Side-chain choices in a minibinder for an Apibacter ABC transporter ATPase

A tryptophan, flanked by an isoleucine and a tyrosine from the same helix, is the landmark of this site on an ABC transporter ATPase from Apibacter. Nearby loops present an arginine, an alanine and several leucines. The structures and binding outcomes described here are all computer predictions, not measurements.

Target sequence: MNNFSKLWVFQSRRFLSSEEKQDISYTISNFLKSWAAHGADLKSEFKIIKNKFIIISVDENQTKATGCSIDKLNQCIKHIDYKYQLDLLNRLWVSYQDDSGDIATVSMSSFKEKIKSAQITPDTYIYNLAISTSKEFEEKFKQPLKESWAKIYM

Starting sequence of the 68-residue minibinder: QTVYERLLEERGEAIKAKDGELFKQFEAFVKRYTQQEGGQVLKDSPEEQAEQAFAIHAQFMNKVEQQQ

Predicted starting complex, target first:
Amino acid sequence: MNNFSKLWVFQSRRFLSSEEKQDISYTISNFLKSWAAHGADLKSEFKIIKNKFIIISVDENQTKATGCSIDKLNQCIKHIDYKYQLDLLNRLWVSYQDDSGDIATVSMSSFKEKIKSAQITPDTYIYNLAISTSKEFEEKFKQPLKESWAKIYM
Amino acid sequence: QTVYERLLEERGEAIKAKDGELFKQFEAFVKRYTQQEGGQVLKDSPEEQAEQAFAIHAQFMNKVEQQQ
Repeated sequence: MNNFSKLWVFQSRRFLSSEEKQDISYTISNFLKSWAAHGADLKSEFKIIKNKFIIISVDENQTKATGCSIDKLNQCIKHIDYKYQLDLLNRLWVSYQDDSGDIATVSMSSFKEKIKSAQITPDTYIYNLAISTSKEFEEKFKQPLKESWAKIYM
Repeated sequence: QTVYERLLEERGEAIKAKDGELFKQFEAFVKRYTQQEGGQVLKDSPEEQAEQAFAIHAQFMNKVEQQQ
């Protein structure tokens, strides 16, 4: 996919097991085979990274995703979410890199409290779910708090 | 209309008053973002809705800032 590929990020509240990743990959692969807009197949791919983030991307050079095609993507994600209860559509969970180098996921309330108590510092890496292109993913998916969308909570 | 929807509309109106092109970007961002939201339980309380609207606005403003 090129740097301008359109991209969606879905965050699991918890880490995925190997078995869950296999089933989710099968489900998403089948969805993508028939995913289309304006009667033409979307040039799409997916990946699951860090056992936690589902990334869907579309190369829009030939066919662009529409509201209807995006609704079908969301239906696929809701199906996965219903089966495994991952809370994939919830934007109130904040993921950051903790002191051990692991990914921690907390509520907005807990995140703000951890900043106050210096458990999360200006140099702590915060994940950015608002990315929408492959370029943004490569450059801005993970940023220090002081440079991130969340710096306003400092 | 939820507290979430009202607060996002107010932010959009404020943006529109200053920058019509930025407003178009905000509308697209909110539409794309909320289509991913799916109407989850976390929109039940006014406090959670306000927190979500604030976070979405913060994410948009940061995205615009970093397009430079």

The binder's helix 3 lies across that tryptophan, the target's W149, while helix 2 meets the target's W8, R91 and A130. Each variant is compared with the parent sequence, meaning the best design up to that point. Substitutions always refer to the binder.

The first variant is F29->W + Y33->Q + E37->M + A55->I. Initially, F29 rests on the target's A130, Y33 and E37 lie against its R91, and A55 only grazes its W149 and Y153. Predicted binding is much stronger, and this variant becomes the parent sequence. W29 and M37 keep the same partners, Q33 hydrogen-bonds to R91, and I55 reaches the target's M108 and W149. Better nonpolar filling and the new hydrogen bond may both contribute, but their effects cannot be separated here.

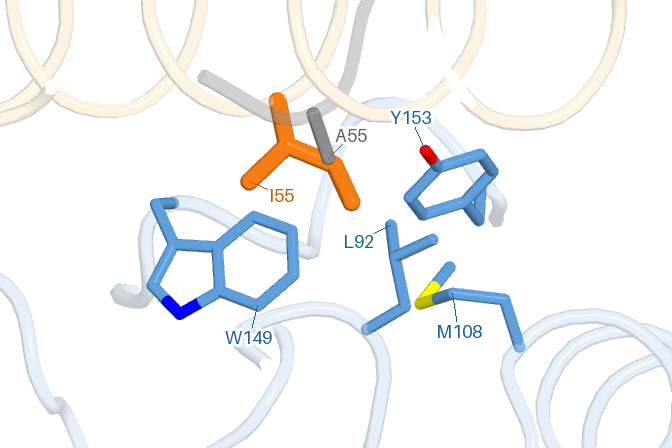
A55->I near target M108, W149 and Y153, with the old side chain gray, the new one orange and target residues blue. Each close-up shows one of several predicted models, with close polar atoms joined by dashes; some don't hold up in repeat predictions, and the text doesn't count them.

Q35->T shortens a helix 2 residue that touches the target's I70 and hydrogen-bonds to its D71, N74 and G67 backbone. Predicted affinity is essentially unchanged, so Q35 stays. Threonine retains the I70 contact and the bond from its own backbone to N74, suggesting that the lost side-chain bonds add little.

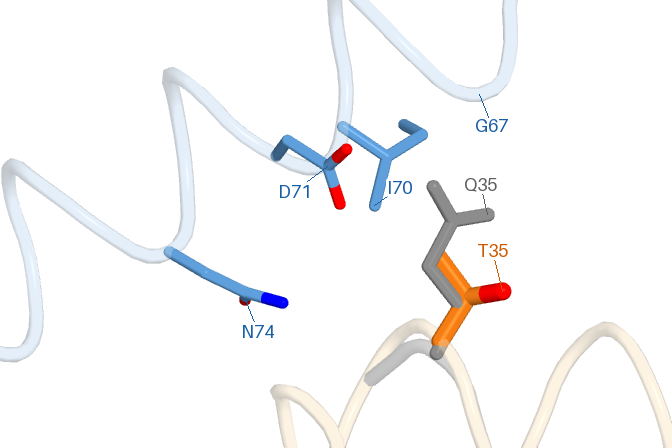
Q35->T beside target G67, I70, D71 and N74.

In the loop between helices 2 and 3, Q40->G removes a side chain that leans on the target's L89. Predicted binding is about the same, and the parent sequence stands. Glycine makes no lasting contact, while the binder's N62 gains a hydrogen bond to target K151. The L89 contact appears dispensable.

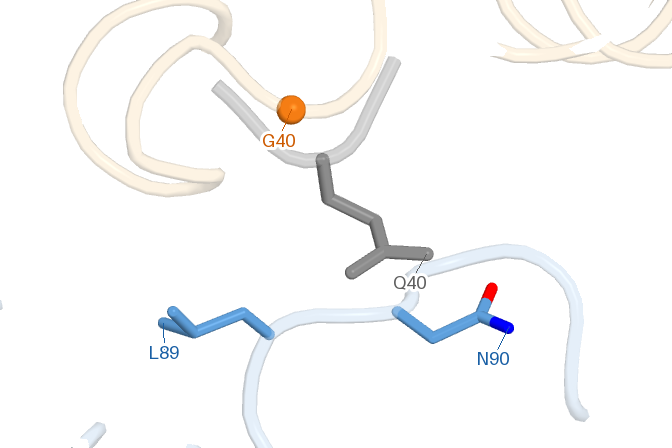
Q40->G with target L89 and N90.

Near the end of helix 3, Q66->S replaces a glutamine that touches target K140 and hydrogen-bonds to target Q143 and the E147 backbone. The substitution is computed to be roughly neutral and is not kept. Serine merely brushes K140. Hydrogen bonds at a helix end may be worth little because water can readily replace them.

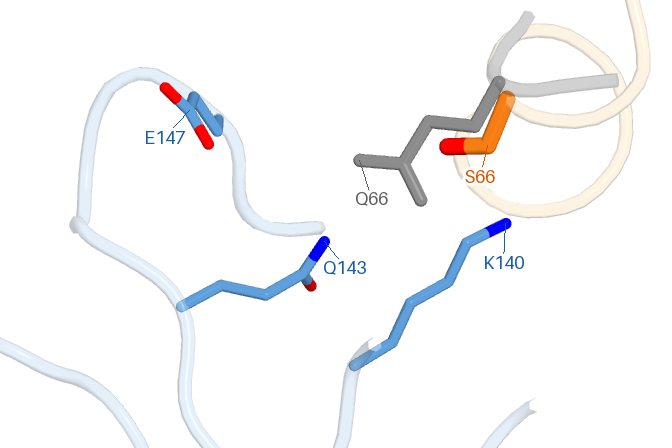
Q66->S near target K140, Q143 and E147.

R32->Q removes a positive charge from helix 2, where the arginine contacts target K6 and S132 and bonds to the backbone of target L7 and S132. Predicted affinity hardly moves, and R32 remains. Glutamine only skims K6 and S132. Relief of repulsion from K6 could offset the lost bonds.

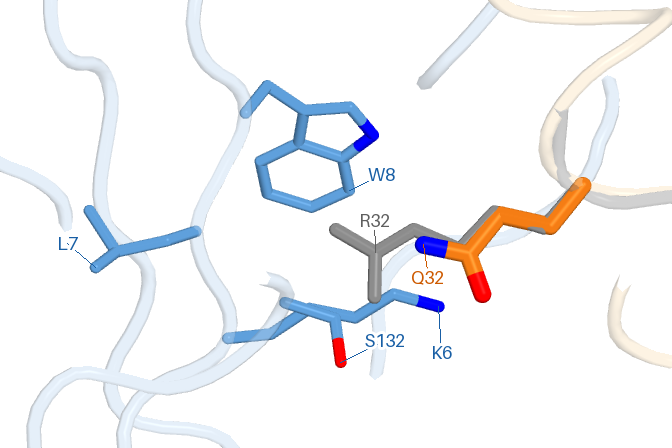
R32->Q alongside target K6, L7, W8 and S132.

W29->I + Q35->V + M37->A + I55->F alters both interface helices. On the target, W29 touches A130, Q35 the stretch from G67 to N74, M37 touches R91, and I55 both M108 and W149. Predicted binding is much weaker, and the variant is dropped. It cannot be placed reliably on the target, so its contacts are unknown. Crowding by F55 and lost packing along helix 2 are both possible causes.

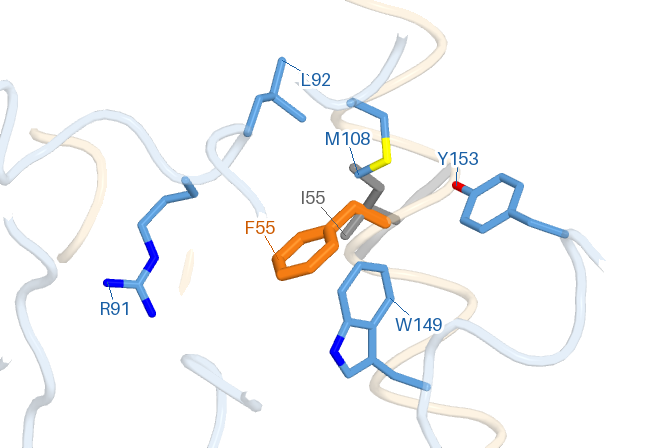
I55->F among target L92, M108, W149 and Y153.

W29->F restores the starting residue where the tryptophan lies on target A130. Predicted affinity is higher, and F29 enters the parent sequence. Phenylalanine still covers A130, and the binder's Q33 now touches it too. Binder Q36 and N62 gain contact with target R91 and S148, respectively, although binder K63 loses its bond to the A130 backbone. The smaller ring probably lets its neighbors settle closer, and the first variant's gain likely came from its other substitutions.

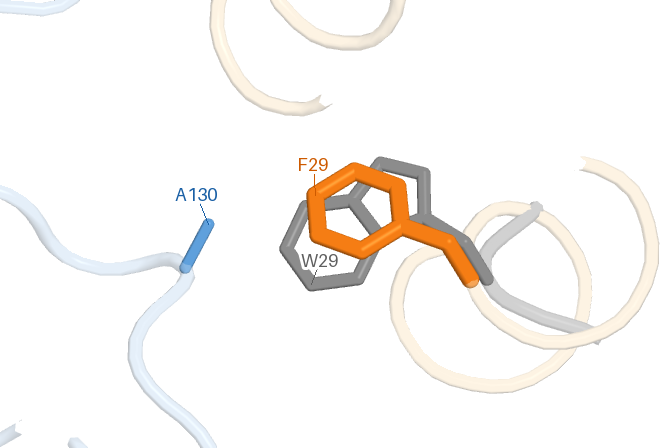
W29->F against target A130.

Next comes Q33->W + Q59->L + E65->D + Q66->K. Q33 bonds to target R91 and touches A130, Q59 lies on target A130 and W149, E65 forms a salt bridge with target K151, and Q66 bonds to target K140, Q143 and E147. The combination is computed to be strongly unfavorable and is discarded. W33 and L59 keep their neighbors, but position 33 loses its hydrogen bond, D65 loses the salt bridge and K66 disengages. These polar losses may add up.

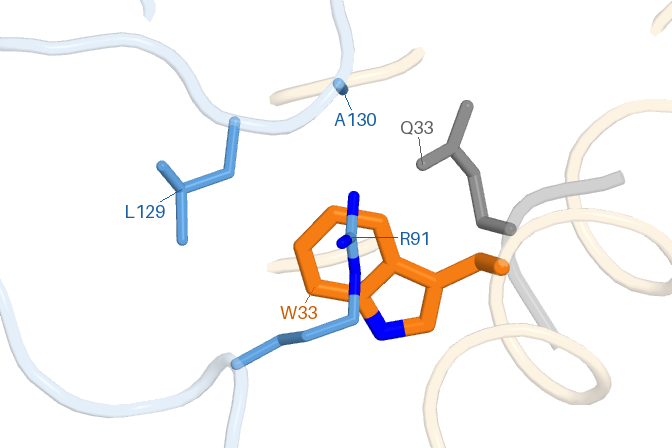
Q33->W, as part of the combined variant, near target R91, L129 and A130.

Q33->W alone isolates the glutamine that bonds to target R91 and rests on A130. Predicted binding is weaker, so Q33 is retained. Tryptophan spreads over the target's R91, L129 and A130, but neither it nor the binder's Q36 hydrogen-bonds to R91. That arginine seems to prefer a polar partner to a larger surface. The milder decline suggests that the other substitutions also cost something in the preceding variant.

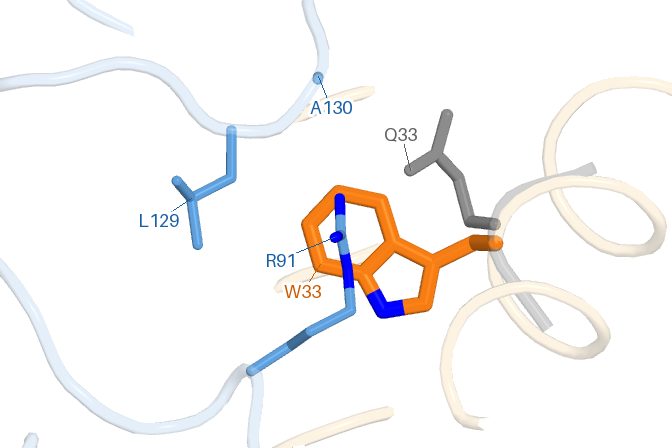
Q33->W on its own, with target R91, L129 and A130.

M37->A trims the methionine lying against target R91 to a methyl group. Predicted affinity is lower, and M37 stays. Alanine scarcely reaches target L89 and R91, and the bond from binder Q36 to R91 again disappears. Arginine has a nonpolar stem beneath its charged tip, and a long, flexible side chain plausibly holds it in position for polar partners.

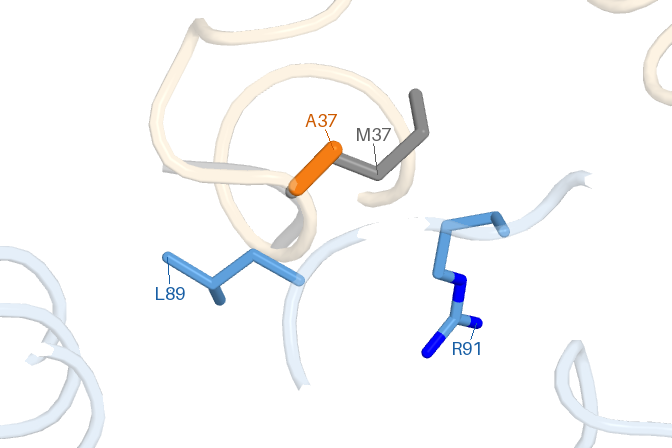
M37->A beside target L89 and R91.

In F29->L + R32->L + Q59->Y + E65->W, the outgoing residues span the site: F29 meets target A130, R32 target L7, W8 and S132, Q59 target A130 and W149, and E65 target K151. The result is far weaker predicted binding, and the parent sequence is kept. No dependable bound arrangement emerges. Tryptophan cannot form the salt bridge, and tyrosine may be too bulky at position 59, but no single cause can be assigned.

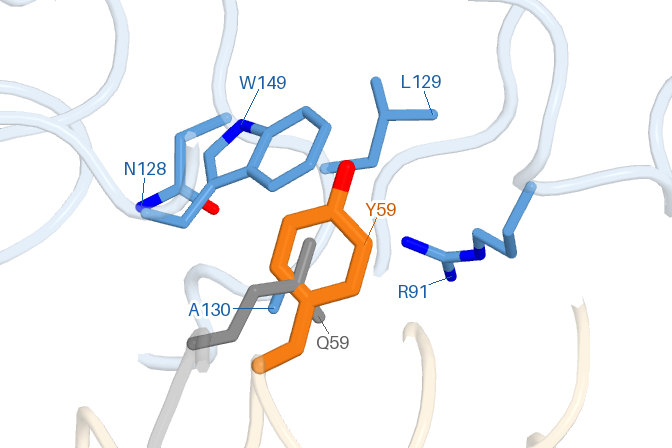
Q59->Y amid target R91, N128, A130 and W149.

F54->K puts a charged side chain on helix 3 in place of a ring that rests on target I152 and Y153. The substitution is computed to be favorable and joins the parent sequence. Lysine touches the same residues, presumably through its methylene groups, while binder E51 gains contact with target Y153 and binder Q40 with target N90. A flexible chain may cover this patch while leaving its charge in water and making room for E51.

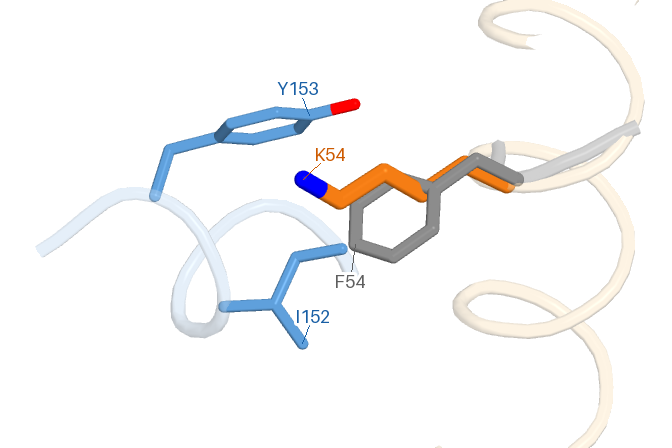
F54->K against target I152 and Y153.

F29->L + R32->K + Q52->R + A58->K changes the residues on target A130 and around target W8, along with Q52, which touches target R91 and L92, and A58, which touches target I152. Predicted affinity is much lower, and none of these is carried forward. The binder's position is too uncertain for contacts to explain the result. Added positive charge near the target's R91 and K151 is one possibility, and loss of the F29 ring is another.

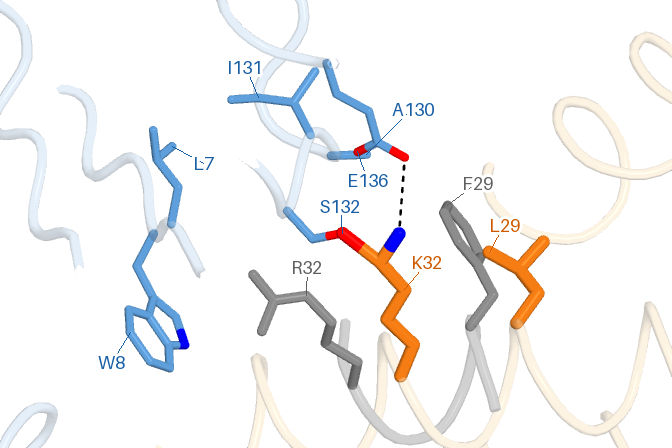
R32->K and F29->L near target L7, W8, A130 and S132.

Another combination is R32->M + Q59->F + E65->P + Q66->K. In the parent sequence, R32 engages target L7, W8 and S132, Q59 sits on target A130 and W149, E65 pairs with target K151, and Q66 bonds to target Q143 and E147. Binding is predicted to be much weaker, so the variant is set aside. F59 keeps its partners, but M32 makes only glancing contact, P65 and K66 lose hold, and binder Q33 leaves A130. Besides removing the salt bridge, proline may disturb the end of helix 3.

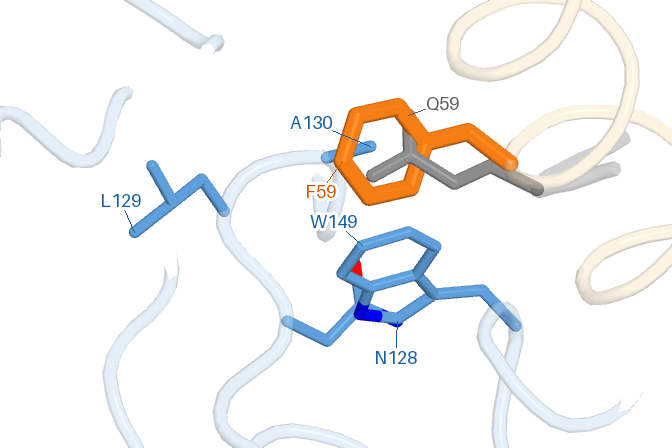
Q59->F with target N128, L129, A130 and W149.

Q52->I places a branched hydrocarbon where glutamine touches target R91 and L92. Predicted affinity is comparable, and Q52 remains. Isoleucine contacts only L92, and the binder's I55 slips away from target M108. Any gain in nonpolar burial may be canceled by these small losses.

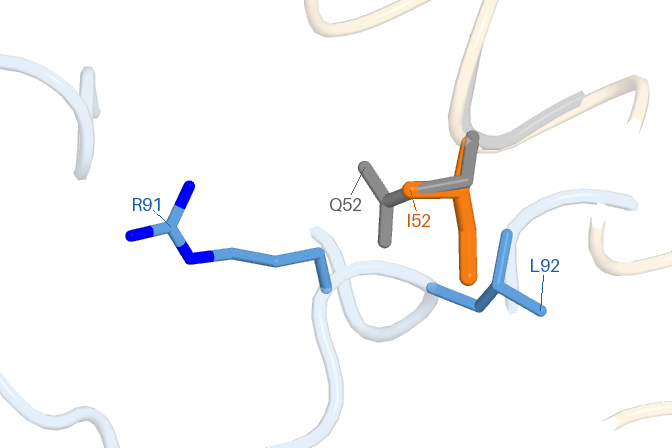
Q52->I next to target R91 and L92.

E51->S + K54->F + I55->M + E65->D runs along helix 3. E51 forms a salt bridge with the target's K112 and contacts its L92, M108 and Y153. K54 covers target I152 and Y153, I55 meets target M108 and W149, and E65 pairs with target K151. Together the substitutions are computed to be highly unfavorable and are rejected. There is no trustworthy model of this complex, but K54->F undoes an earlier gain, and shortening both glutamates could break their salt bridges.

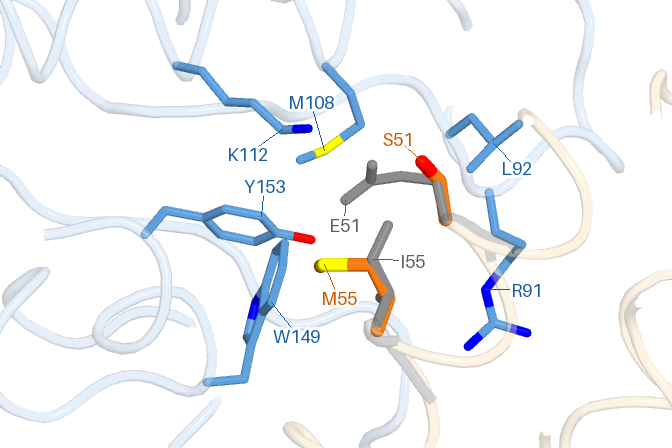
E51->S and I55->M, overlaid on the pose of the parent sequence, with target L92, M108, K112, W149 and Y153.

I55->V takes one carbon from the side chain nestled against target M108 and W149. Predicted binding stays about level, and I55 is kept. Valine loses M108 but still touches W149, so a compact, branched residue on the tryptophan appears sufficient.

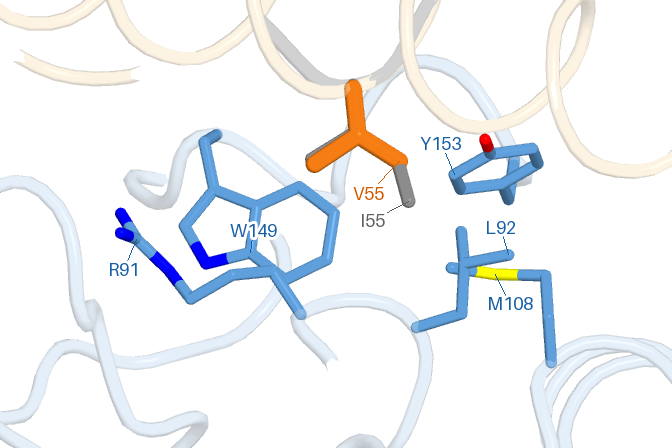
I55->V among target L92, M108, W149 and Y153.

N62->Y enlarges a helix 3 residue that hydrogen-bonds to the target's Q143 and lies on its S148 and W149. Predicted affinity is lower, leaving the parent sequence in place. Tyrosine keeps S148 and W149 and adds target K140, but neither it nor binder Q66 bonds to Q143. The ring probably disrupts a close polar fit that new contacts elsewhere do not make up for.

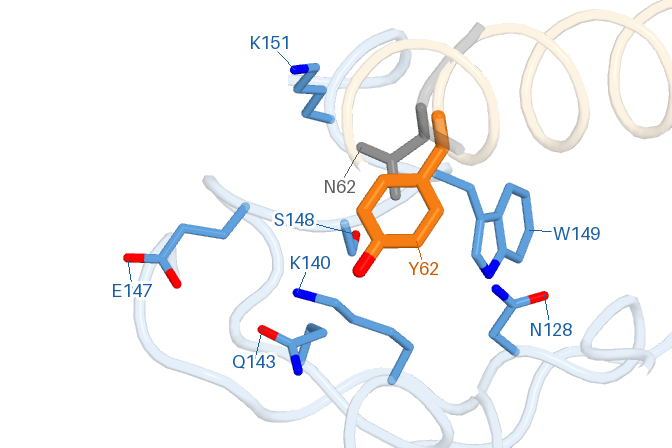
N62->Y near target K140, Q143, S148 and W149.

The best design overall carries Y33->Q + E37->M + F54->K + A55->I. Its predicted binding is much stronger than that of the start, and its interface is modelled with confidence.

Final sequence: QTVYERLLEERGEAIKAKDGELFKQFEAFVKRQTQQMGGQVLKDSPEEQAEQAKIIHAQFMNKVEQQQ

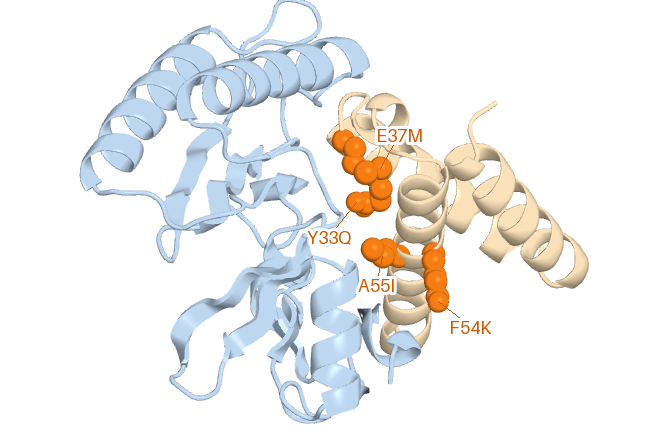
The whole final complex, with the target pale blue, the binder pale orange and the side chains that differ from the start as orange spheres.

On helix 2, the predictions favor a binder that suits both parts of the target's R91, with a hydrogen-bonding glutamine at position 33 and a long nonpolar methionine at 37. They also prefer phenylalanine to tryptophan at 29, over target A130. On helix 3, they favor isoleucine or valine at 55 against target W149, lysine over phenylalanine at 54, and a small polar asparagine at 62. The binder's E51 and E65 pair with target lysines, and its A58 and Q59 lie on target I152 and W149. Keeping these is prudent, although they change only in combinations and their individual worth is unresolved.

Binder positions 32, 35, 40, 52 and 66 each tolerate the single substitution tried, with little predicted effect. The predictions argue against a bulky aromatic at 33 or 62 and against a short side chain at 37. With less certainty about the cause, they also disfavor combinations that remove the F29 ring or the glutamate salt bridges.